# Substitutions in a minibinder against a pentapeptide repeat protein

The target was a pentapeptide repeat-containing protein from Cyanophyceae.

Target sequence: MSRYIPMPIDELVSRYAQGERIFAGVKITVYDSILDGVDLSGVNLCGSKLEGNWSGVNLSNSWLNGANLQATFINADLTGSSLRGAELAEAEFMGANLQTASLRGAGLGQTLMTDANLSYADLRGAFMEEVGLERADLTRANLEGAIGVEIDYWRNQGCIM

Starting binder sequence: MFDKEVEEFKEKGKKIIERLEKGEITLREFYKQFYEEANKVVLKFAKKYGTSKEATKELNKVFDRMDAIQDKLIEEYKEKKKKQ

This is the structural model for those sequences.
């Protein structure tokens, strides 16, 4: 059950620029805006719903626990972010940087992570059925208890574990 | 730091895992509910200590403790399931 407070992307960006960091439980839909290079690092969007095109956004060191991220995050910077329990099913994360991110218990079913950097990510208990990991970097990622991922198959695709 | 809040979180986590043990929720639902409770701790911490880099480092330590609680609850659940 989720109840979201609608927030336009321009409002988020403006309030972030003013020093605000806590935006839990909001719904933000990005259709026509270009977020490439936009700095939202360290933001708290826990329990929020992010829709549309967030490609190239800087969400490094952000708090996204329990967020619905079923959207486009191509080449987004999510380095060091917390995505614990987040919903990424069927989302696009091609080329995204998730180095050192926590994805504990996250839903990654059918998520496209081609060329993503998942090195040193914590994927314990993640639900990874049919995740697309072609050319993904899983160097030193922790996959203990991850569900539905074919370890040997992905090791043959250059993933290091 | 934040010991009372982490202990309250632990007790709620025990109730959530009990529902998983009874088959009332799925493992995926367990993680979702567990992190909903964890986020209440995050928000309370941010209200009290702010969101600076220094405060965030301390919040990460609190979260490490909550992750350890989760690991232990899941381990115990898996052992009980194995015996069935």
């Amino acid at each position: 059950m989720s109840r979201y407070i609608p927030m336009p992307i321009d409002e988020l960006v403006s309030r972030y620029a003013q020093g605000e960091r806590i935006f839990a439980g909001v719904k933000i839909t990005v259709y026509d805006s270009i977020l490439d290079g936009v700095d939202l690092s360290g933001v708290n969007l826990c329990g929020s719903k992010l829709e549309g095109n967030w490609s190239g956004v800087n969400l490094s060191n952000s708090w996204l626990n329990g967020a619905n991220l079923q959207a486009t995050f191509i080449n987004a910077d999510l380095t060091g972010s917390s995505l614990r329990g987040a919903e990424l099913a069927e989302a696009e994360f091609m080329g995204a940087n998730l180095q050192t991110a926590s994805l504990r218990g996250a839903g990654l079913g059918q998520t496209l992570m081609t060329d993503a950097n998942l090195s040193y990510a914590d994927l314990r208990g993640a639900f990874m059925e049919e995740v697309g990991l072609e050319r993904a970097d899983l160097t030193r990622a922790n996959l203990e208890g991850a569900i539905g991922v074919e370890i040997d198959y992905w090791r043959n695709q250059g993933c290091i574990m | 730091m934040f010991d009372k809040e982490v202990e309250e979180f632990k007790e709620k986590g025990k109730k959530i895992i009990e529902r998983l043990e009874k088959g009332e929720i799925t493992l995926r639902e367990f993680y979702k509910q567990f992190y909903e409770e964890a986020n209440k701790v995050v928000l309370k911490f941010a209200k009290k200590y702010g969101t600076s880099k220094e405060a965030t480092k301390e919040l990460n330590k609190v979260f490490d403790r909550m992750d350890a609680i989760q690991d232990k609850l899941i381990e115990e659940y898996k052992e009980k399931k194995k015996k069935q």

All structures and binding outcomes described here were predicted by computation, and none was measured in an experiment.

## Design 1: tyrosine 31 to glutamine

Changing tyrosine 31 to glutamine, in the binder's second helix, weakened the modelled interaction relative to the starting design, which served as the reference. Tyr31 had rested against target Gly105 and Phe127, whereas glutamine touched only Phe127. Binder Leu27 also lost its contact with Phe127. New contacts elsewhere did not compensate, suggesting that a broad aromatic ring covered this patch better than a flexible polar chain.

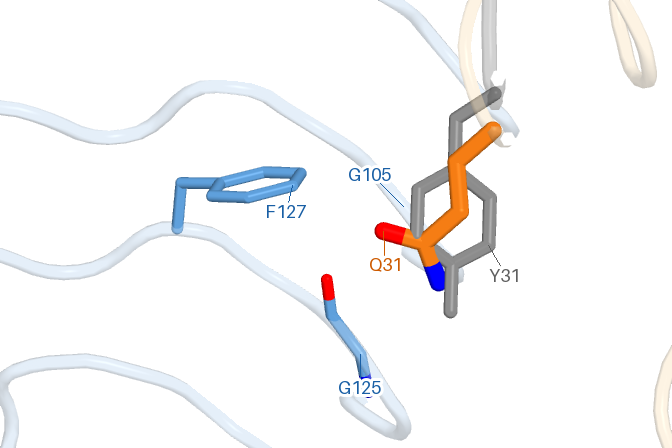
Tyrosine 31 (gray) to glutamine (orange), with target Gly105, Gly125 and Phe127 (blue). Each close-up shows one of several predicted models, with close polar atoms joined by dashes; a bond that most other predictions lack is treated as absent in the text.

## Design 2: arginine 28 to valine

A substitution one turn earlier in the same helix, arginine 28 to valine, scored below the reference. Arg28 had formed a salt bridge with target Glu87 while lying against target Phe127. Valine kept the contact with the ring but, being short and uncharged, could not pair with the glutamate.

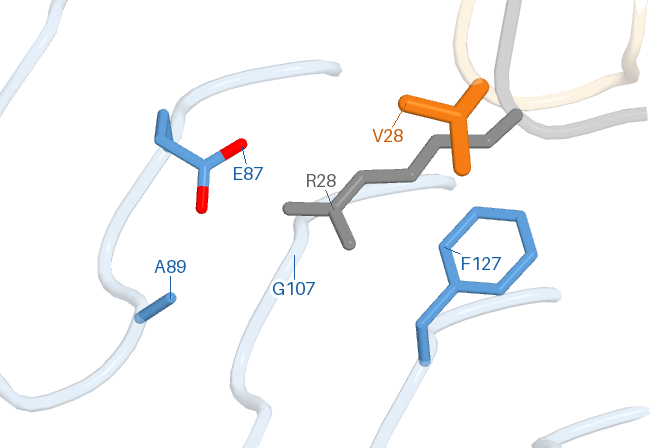
Arginine 28 to valine, with target Glu87, Ala89, Gly107 and Phe127.

## Design 3: arginine 28 to methionine

Changing arginine 28 to methionine left predicted binding about the same, and the reference was retained. Like valine, methionine kept target Phe127 and gave up the salt bridge to Glu87, so lost charge alone seemed insufficient to explain valine's result. A longer, flexible chain may have fitted better. The binder also shifted, bringing its Ala46 against target Ile22 and its Thr51 against target Arg21, which may have compensated.

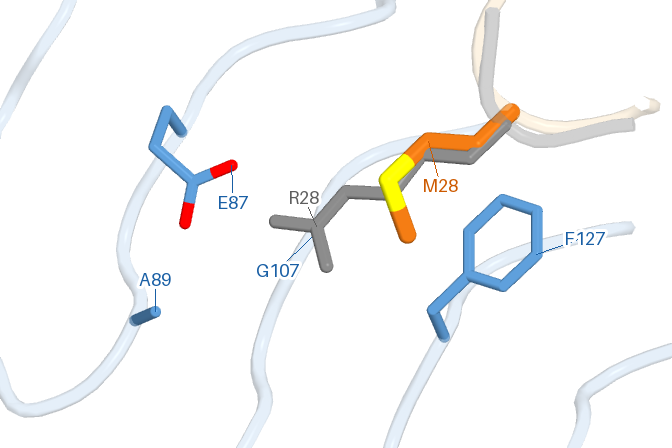
Arginine 28 to methionine, with target Glu87, Ala89, Gly107 and Phe127.

## Design 4: lysine 32 to methionine

The substitution of lysine 32 to methionine, in the second helix, produced a predicted gain, and this design became the reference. Neither side chain made a persistent contact with the target, so the contacts did not explain the improvement.

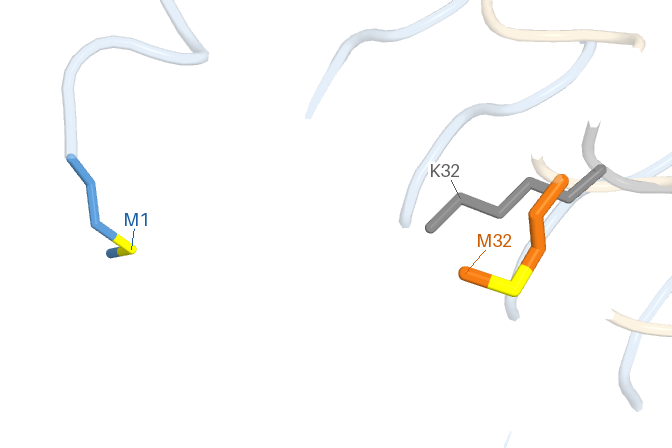
Lysine 32 to methionine, with target Met1.

## Design 5: valine 42 to methionine

With a change of valine 42 to methionine, farther along the second helix, the binder was predicted to bind more tightly. Valine had only grazed target Ile22, Ala24 and Asn44. Methionine settled against Asn44 and Cys46, probably because its longer chain could span the gap.

The binder also repositioned. Its Tyr31 met target Gly125, its Tyr35 exchanged target Asn65 for Arg104, and its Asn39 gained a hydrogen bond to Asn65, while its Thr51 lost hydrogen bonds to target Glu20 and Arg21. This design, carrying Met32 and Met42, became the reference.

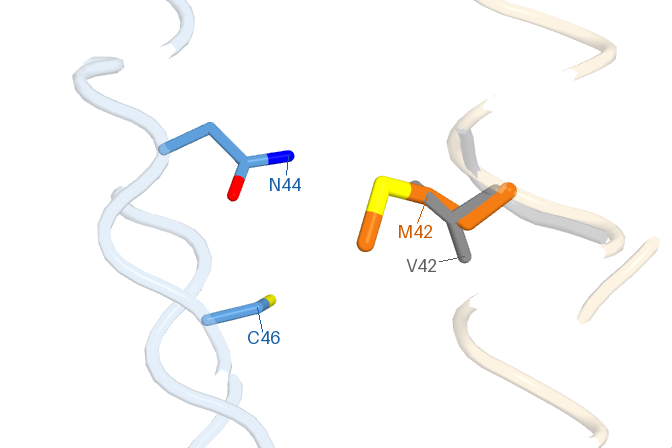
Valine 42 to methionine, with target Asn44 and Cys46 and the earlier binder superimposed on the new pose.

## Design 6: leucine 59 to aspartate

In the third helix, changing leucine 59 to aspartate caused a large predicted loss. Leucine had nestled against target Trp63, but aspartate made no lasting contact with the target. The binder moved, and its Met42 separated from target Asn44. A carboxylate, which is costly to remove from water, was probably a poor partner for the largely nonpolar tryptophan ring.

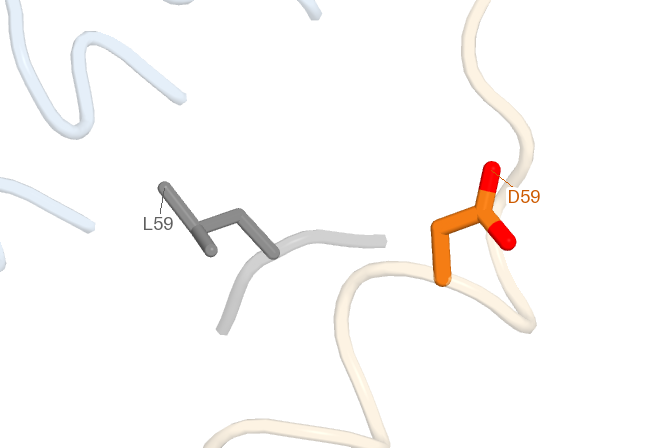
Leucine 59 to aspartate, with the earlier binder superimposed on the new pose.

## Design 7: glutamine 70 to phenylalanine

The modelled interaction became weaker on changing glutamine 70 to phenylalanine in the third helix. Glutamine had made a hydrogen bond with target Arg104, whereas phenylalanine only brushed that residue. Aromatic rings can stack against arginine, but such a glancing contact apparently could not replace the amide's hydrogen bond.

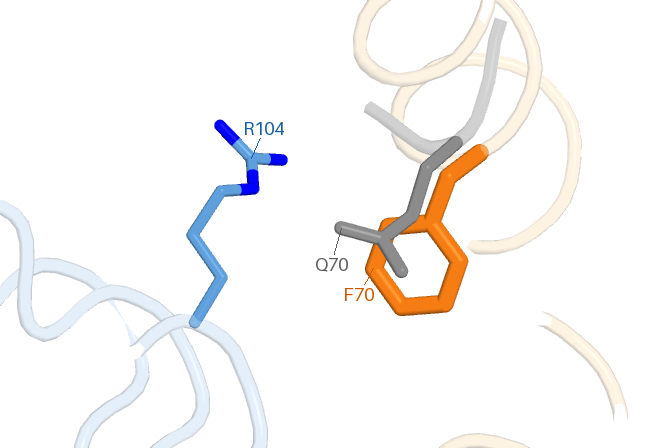
Glutamine 70 to phenylalanine, with target Arg104.

## Design 8: aspartate 71 to glutamate

At the next position in the helix, aspartate 71 to glutamate scored far below the reference. Aspartate had formed salt bridges with target Arg104 and Arg124, and glutamate retained only Arg104. Binder Tyr31 also lost target Gly125, and binder Asn39 lost packing and a hydrogen bond with target Asn65. Because the charge was unchanged, the extra methylene group presumably disturbed the geometry of this particular complex.

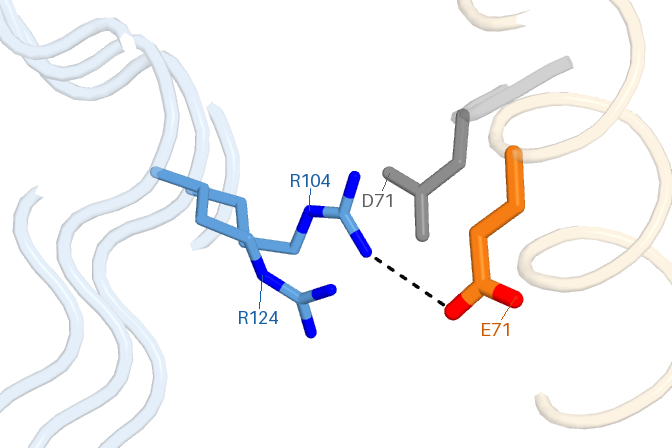
Aspartate 71 to glutamate, with target Arg104 and Arg124.

## Design 9: arginine 28 to tyrosine

After a change of arginine 28 to tyrosine, the binder was predicted to bind much more weakly. In the reference, Arg28 paired with target Glu87, touched Phe127 and donated hydrogen bonds to the backbone of Ala86 and Gly105. Tyrosine lost these polar contacts and lay against target Ala126, Phe127 and Ile147.

The binder shifted, its Leu27 and Tyr31 leaving Phe127 and its Tyr35 leaving target Gly85. The rigid ring seemed to displace its neighbours, at a cost that a new salt bridge between binder Lys78 and target Glu144 did not repay.

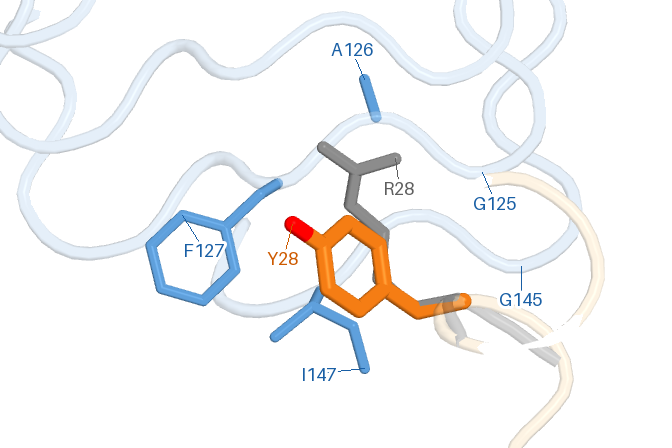
Arginine 28 to tyrosine, with target Ala126, Phe127 and Ile147 and the earlier binder superimposed on the new pose.

## Design 10: phenylalanine 63 to glycine

A large predicted loss followed the substitution of phenylalanine 63 to glycine in the third helix. The ring had contacted target Trp63 and Arg84, and glycine held neither. Binder Met42 gained Trp63 but lost target Asn44, and binder Leu27 and Arg28 also lost contacts. Removing the side chain probably left a hollow in the interface, and glycine's flexibility may have destabilized the helix as well.

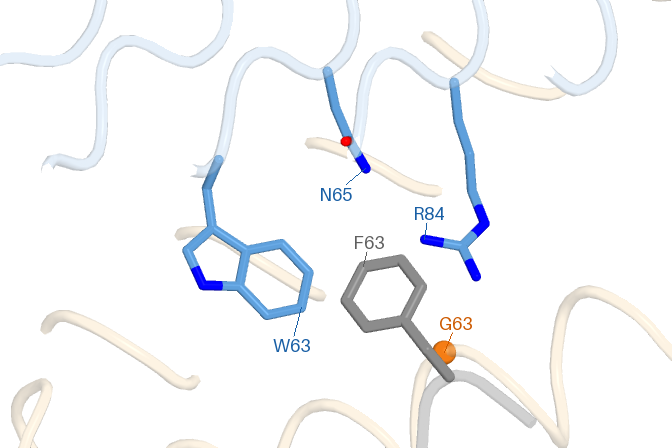
Phenylalanine 63 to glycine, with target Trp63, Asn65 and Arg84.

## Design 11: tyrosine 35 to phenylalanine

Changing tyrosine 35 to phenylalanine, in the second helix, made the modelled interaction weaker. The ring still met target Arg84 and Arg104 but no longer reached Gly85. These amino acids differ only by a hydroxyl group, so its added reach or polarity appeared useful beside the arginines.

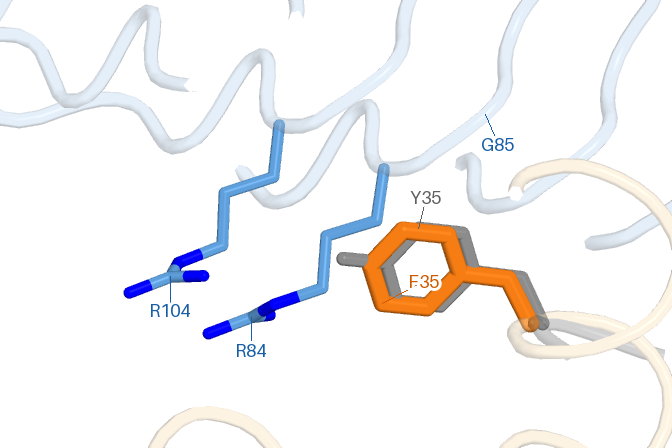
Tyrosine 35 to phenylalanine, with target Arg84, Gly85 and Arg104.

## Design 12: methionine 42 to isoleucine

The substitution of methionine 42 to isoleucine scored far below the reference. Isoleucine kept target Cys46 but lost Asn44, and the binder's shift reversed several changes seen in Design 5. Its Thr51 regained hydrogen bonds to target Glu20 and Arg21, while its Tyr31 and Tyr35 lost target Gly125 and Arg104, respectively. Binder Asn39 also lost its hydrogen bond to the target backbone at Asn65. Isoleucine and valine both branch close to the main chain, suggesting that this site favored an unbranched chain with longer reach.

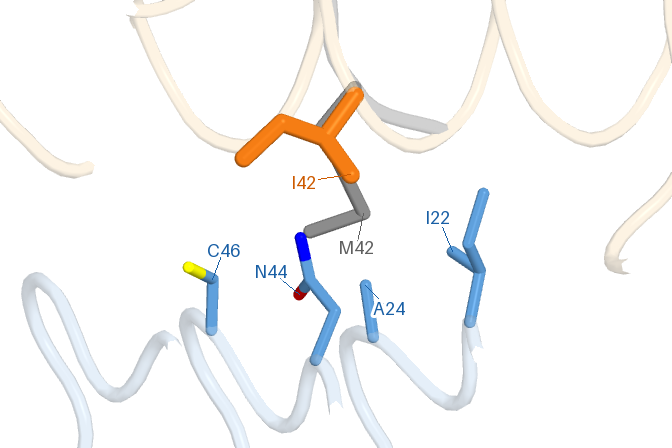
Methionine 42 to isoleucine, with target Ile22, Ala24, Asn44 and Cys46 and the earlier binder superimposed on the new pose.

## Design 13: leucine 59 to valine

Changing leucine 59 to valine greatly weakened the modelled interaction. Valine still touched target Trp63, so the local contacts did not account for the size of the loss. Farther away, binder Leu27 left target Phe127, and binder Arg28 and Asn39 lost hydrogen bonds to the target backbone at Gly105 and Asn65. Taken with the aspartate result, this suggested that leucine's shape or helix preference mattered alongside its hydrophobicity.

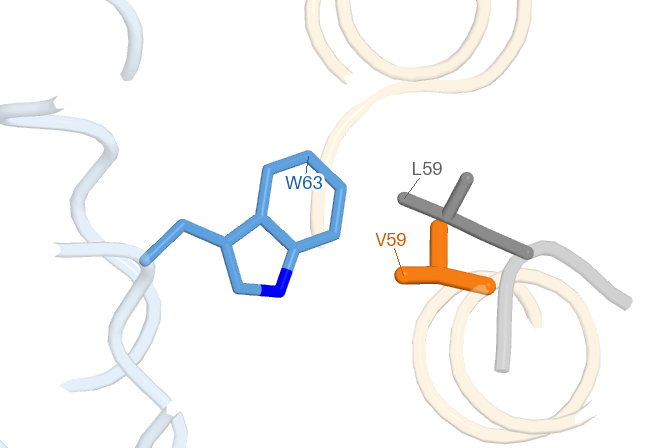
Leucine 59 to valine, with target Trp63.

## Design 14: alanine 46 to glutamine

Late in the second helix, changing alanine 46 to glutamine strengthened the modelled interaction. Alanine had scarcely reached target Ile22, whereas glutamine formed a hydrogen bond with target Asn44. Binder Met42 traded Asn44 for target Trp63, and binder Asn39 lost its packing against target Asn65 while remaining hydrogen-bonded to it. The gain plausibly came from giving Asn44 a polar partner and methionine an aromatic one. Gln46 joined Met32 and Met42 in the new reference.

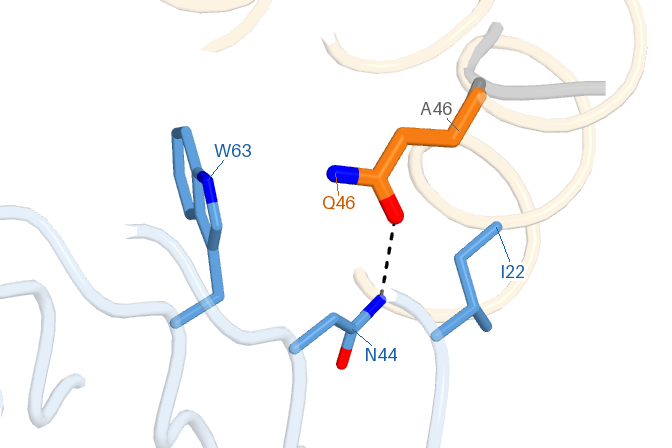
Alanine 46 to glutamine, with target Ile22, Asn44 and Trp63.

## Design 15: aspartate 71 to glutamate

Repeated on the new reference, aspartate 71 to glutamate left predicted binding essentially unchanged and was not kept. This time glutamate preserved the salt bridges with target Arg104 and Arg124 and also leaned against Arg104, although binder Tyr35 lost target Gly85. The contrast with Design 8 suggested that the longer acid was tolerated when the surrounding interface let it keep Arg124.

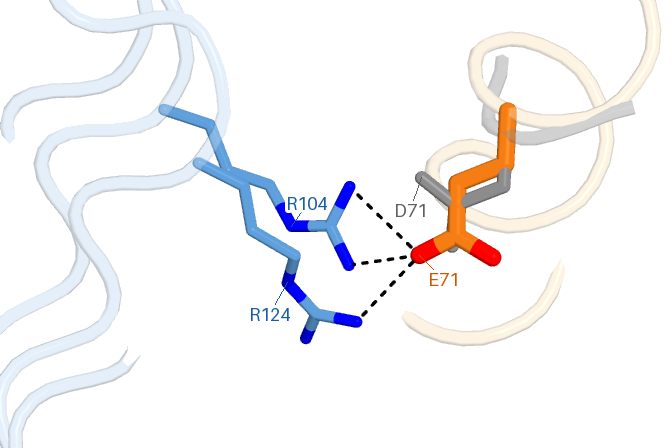
Aspartate 71 to glutamate, with target Arg104 and Arg124.

## Design 16: phenylalanine 63 to methionine

The substitution of phenylalanine 63 to methionine scored about level with the reference, which stayed in place. Methionine contacted target Trp63 and Arg84, as the ring had. Compared with the glycine result, this implied that the position needed nonpolar bulk, though not necessarily an aromatic ring.

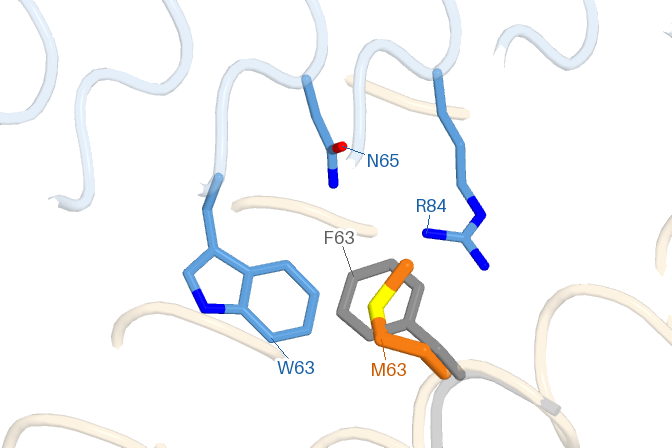
Phenylalanine 63 to methionine, with target Trp63, Asn65 and Arg84.

## Design 17: arginine 28 to lysine

Changing arginine 28 to lysine brought no clear predicted gain or loss, and arginine was retained. Lysine kept the salt bridge with target Glu87 and the contact with Phe127, but lacked the hydrogen bonds to the backbone of Ala86 and Gly105. Those bonds therefore seemed dispensable when a long, flexible, positive side chain remained.

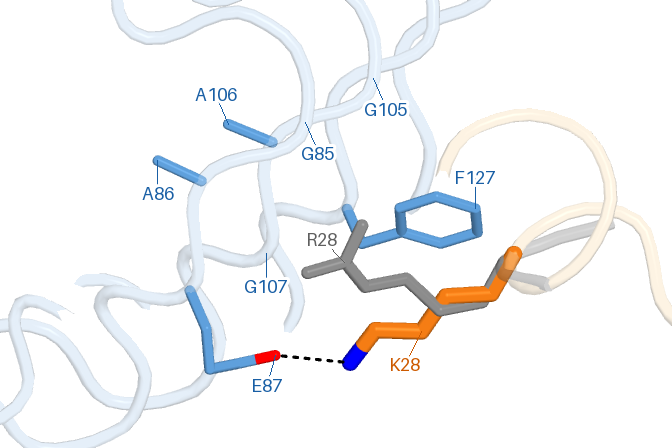
Arginine 28 to lysine, with target Ala86, Glu87, Gly105 and Phe127.

## The final design: lysine 32 to methionine, valine 42 to methionine and alanine 46 to glutamine

Design 14 was the best overall. It scored far above the starting design, and its interface was predicted with confidence.

Final binder sequence: MFDKEVEEFKEKGKKIIERLEKGEITLREFYMQFYEEANKVMLKFQKKYGTSKEATKELNKVFDRMDAIQDKLIEEYKEKKKKQ

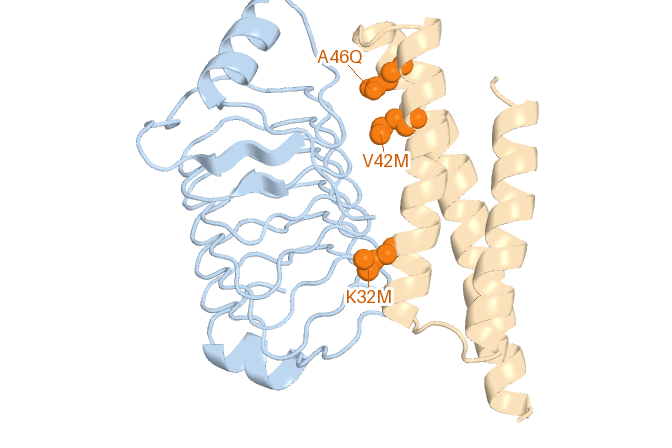
The final complex, with the target in pale blue, the binder in pale orange and the substituted side chains Met32, Met42 and Gln46 as orange spheres.

## What the predictions favored

The favored binder laid its second and third helices across the target's loops. In the second helix, Leu27, Arg28 and Tyr31 gathered around target Phe127. Position 28 suited a long, flexible chain, with lysine or methionine matching arginine where each was tried. Tyrosine was preferred to glutamine at 31 and to phenylalanine at 35. Farther along, binder Asn39 and Gln46 offered amides to target Asn65 and Asn44, while binder Met42 reached target Cys46 and Trp63. Methionine was also favored at 32, without an evident contact.

In the third helix, the predictions favored nonpolar bulk against target Trp63, supplied by leucine at 59 and phenylalanine or methionine at 63. The target's Arg84, Arg104 and Arg124 were met by acidic or hydrogen-bonding partners in binder Asp67, Gln70 and Asp71. Aspartate was the more dependable choice at 71, since glutamate's effect depended on the rest of the design.

The predicted losses argued against valine or tyrosine at 28, branching near the backbone at 42 or 59, aspartate at 59, glycine at 63 and phenylalanine at 70. Even where charge or hydrophobicity was preserved, the predictions favored side chains whose length and shape left the neighbouring contacts intact.